User: The target is the tryptophan synthase alpha chain (trpA) of Haloarcula marismortui.

Target sequence: MGLERAFADEPAFVPYLAAGDPNYEASLEYVEALARGGADVIELGLPFSEPIAEGKTIQNAIVRSLEAGMTPDRFFQFVEDLDVDVPLVCMTYYNLIYQYGEGDSESRSDSENASGETASQGPRPFVEKAAAVGIEGLVVPDLPGEEAGPLRTACDEFDLDLVFIVAPTTKGDRLERMLEQVSGYVYVQARLGVTGAREDVDDATEDSLARLSDWDVPKAVGFGIKTGAHAERIVSAGADGIIVGSALVDIVAEGHENGDSTDAVADRLEAKARELKEGALRGAAERPQPERT

Starting nanobody: EVQLVESGGGLVQAGGSLRLSCAASGSTFSDNHMGWYRQAPGKQRVVVANITSGGSTKYSNSVKGRFTISRDNAKNTVYLQMNSLKPEDTAVYYCARTHYGDFMTLEDHWGQGTQVTVSS

The two are predicted to dock like this:
């Protein structure tokens, strides 16, 4: 499957934005700005209306996008309207994926709904549509590995990668079962189990990477990365890529709150993306003979 | 290692109330975010409510205003007070430990669940 290619020659920079934040047209420009800034893969959040325990920054972005009219069908159109050359990954929650198959388009006739073929198609209709518009992978934060079989099967049918998030406490047989189902890359979430304490992000990152060192899948580290210096340290420690969400979403949010022009916000996103990508490249240059996989 | 035991389910008439409990043992409970999930017959497991280690709460739209999640860190216990129950609330209810950052991720560690049945 294809997403591994983004990690083959150099460390990957994987930005995230909520699709349609703060509106459809501005969001297209913001995603394109991240591509110009050096993104190797772009994660697009497909907003979901059910409350999920996201952090405040991401939750607010999702609310802005939903209030501006984002829906799953609008998201697929958004992907078709993007003018980027890099792989696109959809990040969303399993209930949305499953519900898409139960009530496809409101424009479909009642005879299609009455056929009995739509009683429960599972995740396949969503995955088929995602592939058709050019999505190359899915990230589903709330999907346990042991429940991933139906989604894995659909992704295999349509050649999509299925990216799993590895939490700090995921280990032993559970980690092994999850890694048997992952493709493309693994999303390594840094440890944040100690509330209110000062934490060394580098130590937590090194522990997570050490747990994964026996697996050949690319390891992209996410959470808490805000600067080129952060990216540099994480890649120097052995990460194959970096995933950056809230730092970029904050730029969109501040621009919207201040009434800044779309061009001004896009320029700031492009500059931040360049800073992060350049930091990752510096980190790779500091490693003693890293192996690319 | 976290171990989770749900209790408090049962049969109740529509409009009634139940209080579910989730006793946690093992690692440091007060540092963990917790959630309640449910699985209706033939459906996927879905989120009902979450509570952070600091006590902030979120609810699914189908239960907002009727259900209340809470925690007692001294007893390592999470609760779900369910009021104004409807037949569509019929499900097996699970608690789970969650990791909270930009995105909530589930730790693959569930209790055995507790059955709630709401008769019409």
């Amino acid at each position: 499957m294809g997403l591994e290619r983004a990690f083959a020659d150099e460390p990957a920079f994987v930005p995230y934005l909520a699709a349609g934040d703060p509106n459809y047209e501005a969001s297209l420009e913001y995603v394109e700005a991240l591509a110009r800034g050096g993104a190797d893969v772009i994660e697009l959040g497909l907003p979901f209306s059910e409350p999920i325990a996201e952090g405040k920054t991401i939750q607010n972005a999702i609310v802005r996008s939903l209030e501006a009219g984002m829906t799953p069908d609008r998201f697929f159109q958004f992907v078709e309207d993007l003018d980027v050359d890099v792989p696109l990954v959809c990040m969303t929650y399993y209930n949305l994926i499953y519900q898409y198959g139960e009530g496809d388009s409101e424009s479909r006739s009642d005879s299609e709904n009455a056929s009995g073929e739509t009683a429960s198609q599972g995740p396949r209709p969503f995955v088929e549509k995602a592939a058709a518009v050019g999505i190359e992978g899915l990230v589903v934060p709330d999907l346990p590995g042991e429940e991933a079989g139906p989604l894995r099967t659909a992704c295999d049918e349509f050649d999509l990668d299925l990216v799993f998030i590895v939490a700090p406490t995921t280990k032993g047989d559970r980690l092994e079962r999850m890694l048997e189902q992952v493709s493309g890359y693994v999303y390594v979430q840094a440890r944040l189990g100690v509330t209110g304490a000062r934490e060394d992000v580098d130590d937590a990152t090194e522990d997570s990477l050490a747990r994964l060192s026996d697996w050949d899948v690319p390891k992209a580290v996410g959470f808490g990365i805000k600067t080129g210096a952060h990216a540099e340290r994480i890649v120097s420690a052995g990460a194959d890529g970096i995933i950056v969400g809230s730092a970029l979403v904050d730029i969109v949010a501040e621009g919207h709150e201040n009434g800044d022009s779309t061009d001004a916000v896009a320029d700031r996103l492009e500059a931040k993306a360049r800073e992060l990508k350049e930091g990752a490249l510096r980190g790779a240059a500091e490693r003693p003979q890293p192996e690319r996989t | 290692e976290v171990q989770l035991v749900e209790s408090g389910g049962g049969l109740v008439q529509a409009g009634g109330s139940l209080r579910l409990s989730c006793a946690a043992s093992g690692s440091t409970f007060s540092d963990n975010h917790m959630g309640w999930y449910r699985q209706a017959p033939g459906k996927q497991r879905v989120v009902v409510a979450n509570i952070t280690s600091g006590g902030s709460t979120k609810y699914s739209n189908s239960v907002k205003g009727r259900f209340t999640i809470s925690r007692d860190n001294a007893k390592n216990t999470v609760y779900l007070q369910m009021n104004s129950l409807k037949p569509e609330d019929t499900a097996v209810y699970y608690c789970a430990r969650t990791h909270y950052g930009d995105f909530m991720t589930l730790e693959d560690h569930w209790g055995q669940g507790t059955q709630v049945t709401v008769s019409s």

Reply: All structures and outcomes here are computed predictions, and real binding may differ.

User: With each chain numbered sequentially, what does mutating the binder's threonine 105 to alanine do?

Reply: The design ranks about the same, so the start remains the reference. Thr105, in CDR3, touches the target's Pro141 and Ile165 and hydrogen-bonds to Gln189. Alanine cannot be placed reliably, but the tie suggests those contacts add little in this pose.

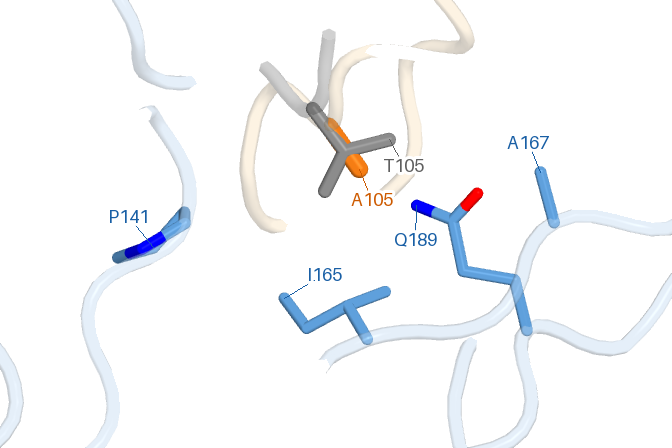
Threonine 105 (gray) to alanine (orange), with target Pro141, Ile165, Ala167 and Gln189 in blue. In every panel, a dashed line is a polar contact in that particular model; some don't hold up in repeat predictions, and the text doesn't count them.

User: What about glutamate 107 to phenylalanine?

Reply: This is a far better predicted binder and becomes the reference. The CDR3 glutamate's hydrogen bond to target Thr169 gives way to a ring lying against Tyr93, Pro141 and Asp142. An aromatic group probably suits that partly nonpolar patch, although the whole pose also shifts.

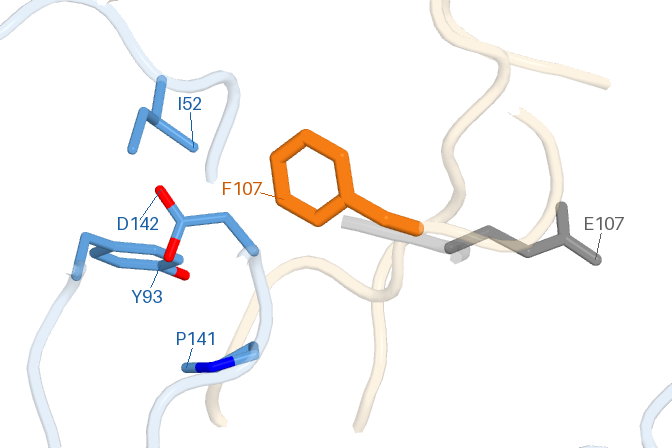
Glutamate 107 to phenylalanine, with the old binder overlaid on the new pose, near target Tyr93, Pro141 and Asp142.

User: And phenylalanine 103 to tryptophan?

Reply: It ranks lower, so phenylalanine stays. This CDR3 residue fills a target pocket lined by Tyr16, Glu43, Ile58, Met91, Tyr187, Ile243 and Gly245. Tryptophan adds hydrogen bonds to Glu43 and Tyr187 but loses Met91, and the binder's Asp102 loses its hold on target Gly245. The larger ring may unsettle the loop.

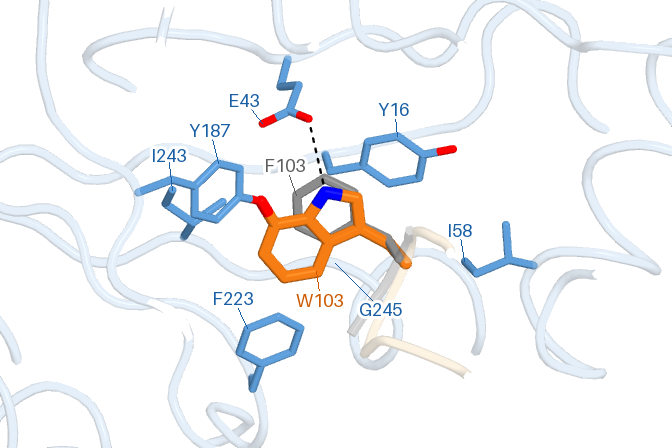
Phenylalanine 103 to tryptophan among target Tyr16, Glu43, Ile58 and Tyr187.

User: How does threonine 105 to asparagine fare?

Reply: It is expected to reduce affinity greatly and is dropped. In the reference's pose, Thr105 hydrogen-bonds to the target's Glu54, Tyr93 and Ala53 backbone. Asparagine bonds only to the target's Ile52 backbone, and the binder shifts, losing framework contacts. Threonine's fit seems to matter in this arrangement, whereas alanine was tolerated in the earlier one.

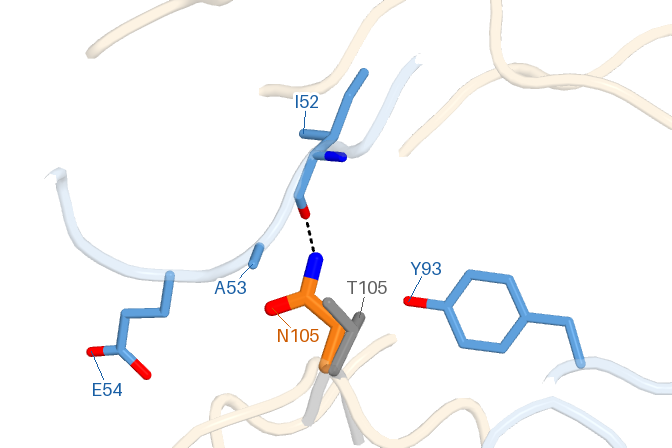
Threonine 105 to asparagine beside target Ile52, Ala53, Glu54 and Tyr93.

User: What happens with lysine 58 to valine?

Reply: The ranking hardly moves, and the reference keeps lysine. Either side chain at this CDR2 position rests against target Pro51, so the charge appears dispensable here.

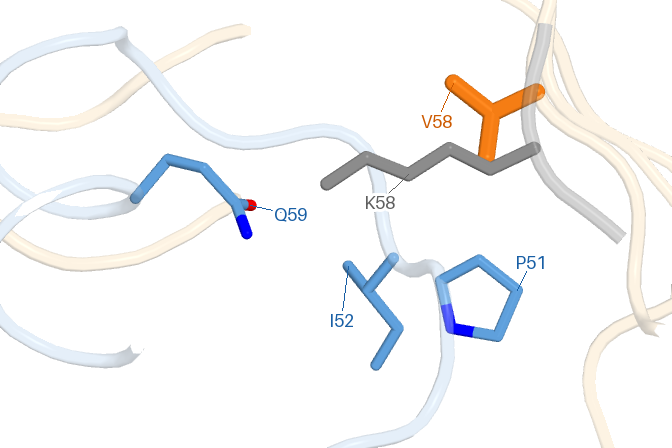
Lysine 58 to valine near target Pro51, Ile52 and Gln59.

User: And phenylalanine 103 to tyrosine?

Reply: This design ranks higher and is the new reference. Tyrosine preserves phenylalanine's pocket contacts and adds a hydrogen bond to target Glu43. Its hydroxyl probably satisfies that carboxylate without the bulk of tryptophan.

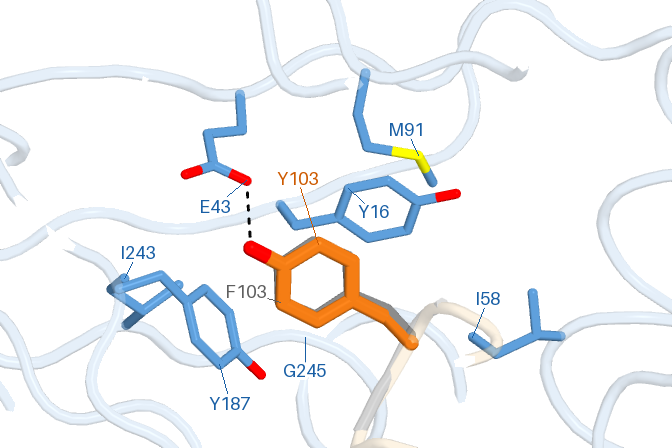
Phenylalanine 103 to tyrosine among target Tyr16, Glu43, Met91 and Tyr187.

User: What does tyrosine 103 to isoleucine do?

Reply: It makes a poorer predicted binder, so tyrosine stays. Isoleucine still meets the target's Tyr16, Tyr187 and Gly245, but loses Ile58, Met91, Ile243 and the bond to Glu43. The shorter, branched side chain apparently underfills the pocket.

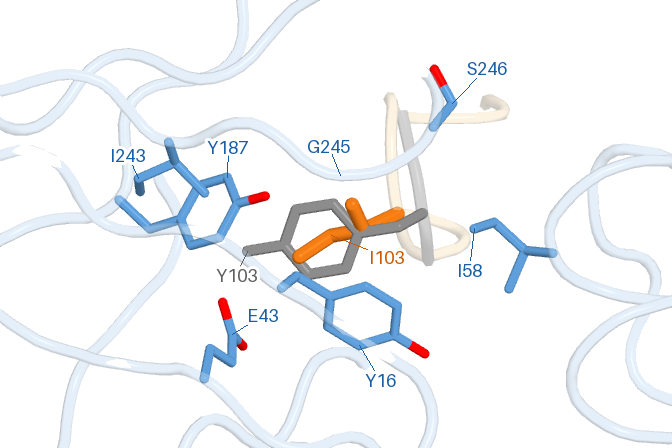
Tyrosine 103 to isoleucine among target Tyr16, Glu43, Tyr187 and Gly245.

User: How about histidine 99 to tyrosine?

Reply: A slight gain in affinity is expected, and the mutation joins the reference. This CDR3 position trades a hydrogen bond to target Gln189 for packing against Leu192 and Gly193, while the binder's Asp108 gains bonds to target Thr169 and Arg174. Exchanging one interaction for another may be why the benefit is small.

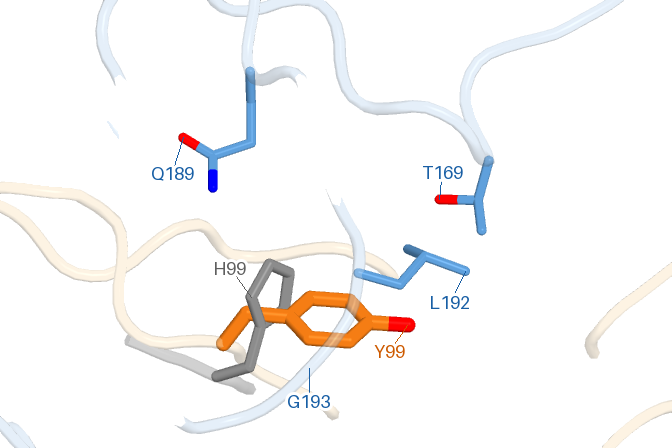
Histidine 99 to tyrosine near target Gln189, Leu192 and Gly193.

User: What if asparagine 50 to isoleucine comes with aspartate 102 to threonine?

Reply: The pair ranks far lower, and neither is kept. In CDR2, position 50 swaps a hydrogen bond to the target's Pro51 backbone for contact with Ile52. In CDR3, Asp102 bonds to the backbone of target Gly245 and Ser246 and to the serine's hydroxyl, whereas threonine only touches Phe223. The pose shifts too. Losing the aspartate's bonds is a plausible cause, but neither mutation is isolated.

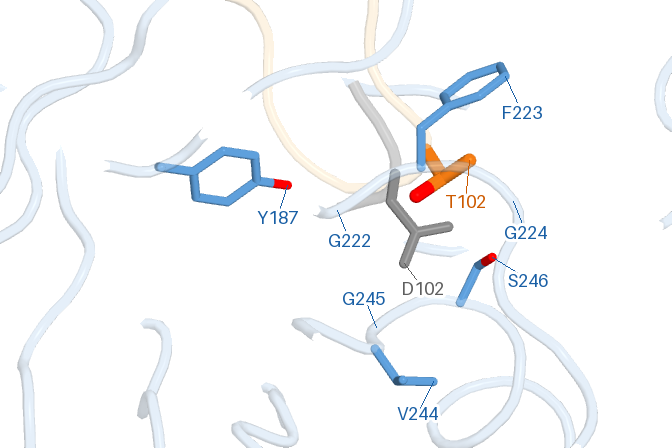
Aspartate 102 to threonine beside target Phe223, Gly245 and Ser246.

User: And tyrosine 99 to threonine with tyrosine 100 to arginine?

Reply: That is a slightly poorer predicted binder, so both CDR3 tyrosines stay. Thr99 leaves the target's Leu192 and Gly193 and only grazes Gln189 and Arg191. Tyr100 lies along target Ala53, Glu54 and Gly55, bonding to the Glu54 backbone, while arginine retains just Gly55. A new salt bridge from binder Lys43 to target Glu106 may offset some of the loss.

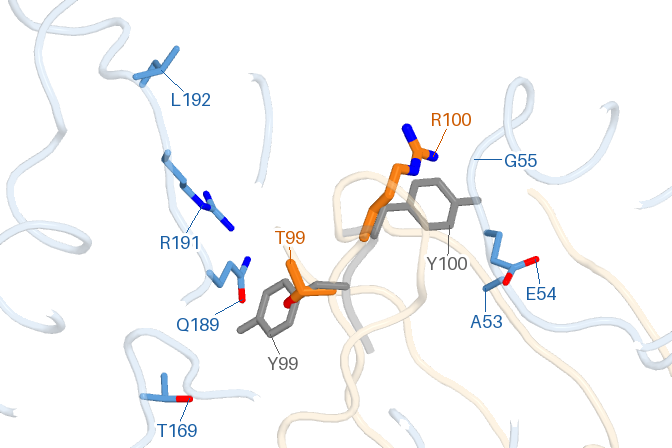
Tyrosine 99 to threonine and tyrosine 100 to arginine, near target Glu54, Gly55, Gln189 and Leu192.

User: What about asparagine 50 to valine with methionine 104 to phenylalanine?

Reply: Together they are expected to enhance affinity, and both enter the reference. Val50 gives up the bond to the target's Pro51 backbone and nestles against Ile52 and Ala53. In CDR3, Phe104 keeps methionine's contacts with target Pro141, Ile165 and Tyr187, though not Met91 or Val139. Better nonpolar fit may explain the gain, but neither mutation can be credited alone.

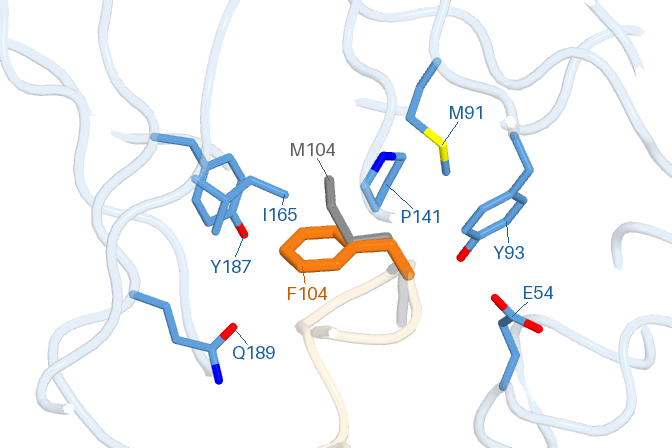
Methionine 104 to phenylalanine among target Met91, Pro141, Ile165 and Tyr187.

User: How does valine 50 to tryptophan do?

Reply: It ranks far lower, leaving valine in place. Tryptophan touches target Ala53 but loses Ile52, and the binder's framework Gln44 leaves target Tyr94, Asn95 and Tyr98. The large ring probably cannot fit without disturbing this side of the interface.

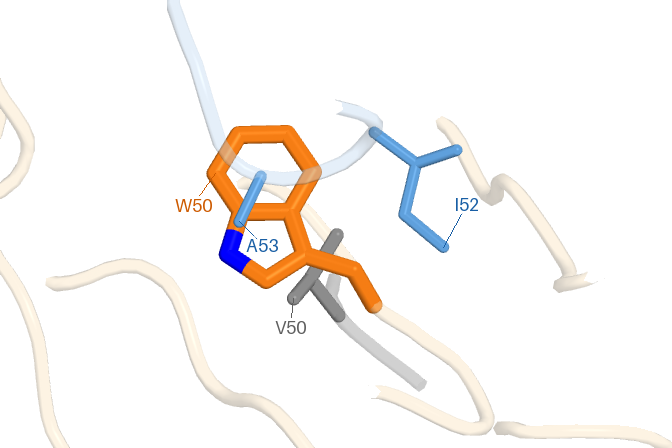
Valine 50 to tryptophan beside target Ile52 and Ala53.

User: And glycine 101 to leucine?

Reply: Predicted affinity falls, so glycine stays. This CDR3 glycine only brushes target Gln189, while leucine packs against both Gln189 and Tyr187. However, binder Tyr100 loses its backbone bond to Gln189, and binder Lys58 its bond to target Gln59. The loop may need glycine's small size or flexibility.

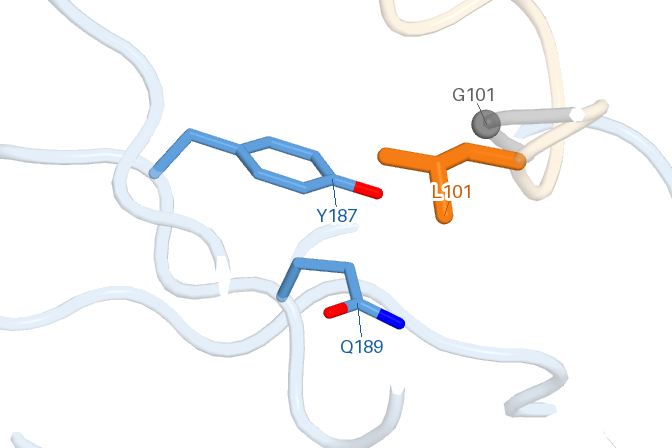
Glycine 101 to leucine beside target Tyr187 and Gln189.

User: What about valine 50 to isoleucine with phenylalanine 104 to methionine?

Reply: This is probably a poorer predicted binder, and the reference stands. Isoleucine touches target Ile52 and Ala53 as valine does, and methionine regains Met91 and Val139, so the local contacts do not explain a drop. Elsewhere, binder Tyr99 leaves target Leu192 and binder Asn61 loses a bond to target Glu50, but these changes cannot be assigned to either mutation.

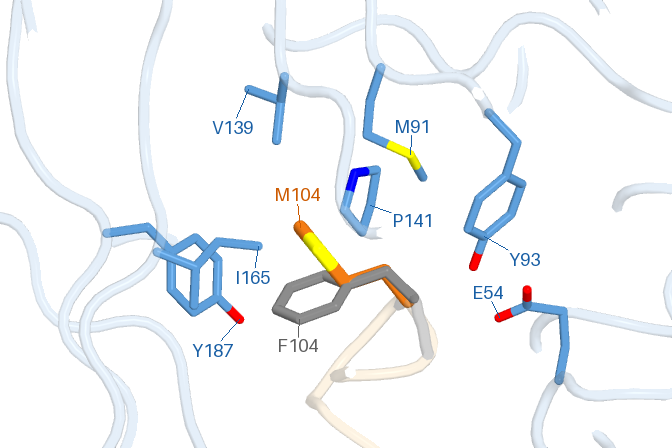
Phenylalanine 104 to methionine among target Met91, Val139, Pro141, Ile165 and Tyr187.

User: Which design ranks highest overall?

Reply: The one carrying Val50, Tyr99, Tyr103, Phe104 and Phe107. It ranks far above the start, and its interface is predicted with confidence.

Its sequence: EVQLVESGGGLVQAGGSLRLSCAASGSTFSDNHMGWYRQAPGKQRVVVAVITSGGSTKYSNSVKGRFTISRDNAKNTVYLQMNSLKPEDTAVYYCARTYYGDYFTLFDHWGQGTQVTVSS

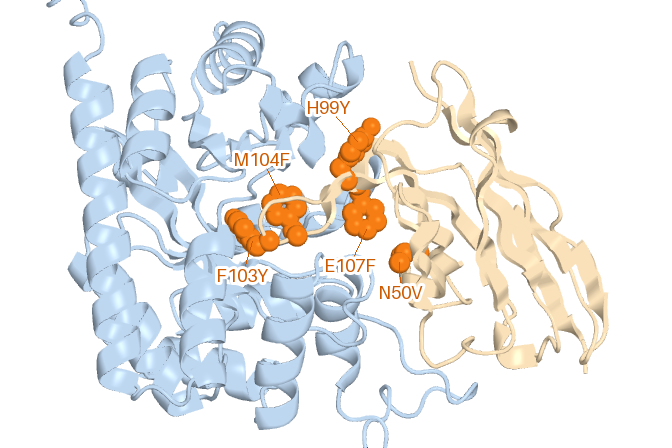
The whole final complex, with the target pale blue, the binder pale orange and side chains that differ from the start as orange spheres.

User: What does this target want from a binder?

Reply: The predictions favor an interface carried by an aromatic CDR3. The clearest preferences are phenylalanine at 107, against target Tyr93 and Asp142, and tyrosine at 103, filling the pocket and bonding to target Glu43. Tyrosine at 99 helps slightly. Valine at 50 in CDR2 and phenylalanine at 104 are favored as a pair.

Around these, the predictions favor keeping glycine at 101 and a hydrogen-bonding threonine at 105. Paired mutations also suggest keeping Tyr100, and Asp102 for its bonds to target Gly245 and Ser246. They disfavor tryptophan at 50 or 103, isoleucine at 103, leucine at 101 and asparagine at 105. Added bulk or hydrogen bonds do not reliably help when they cost neighboring residues their contacts.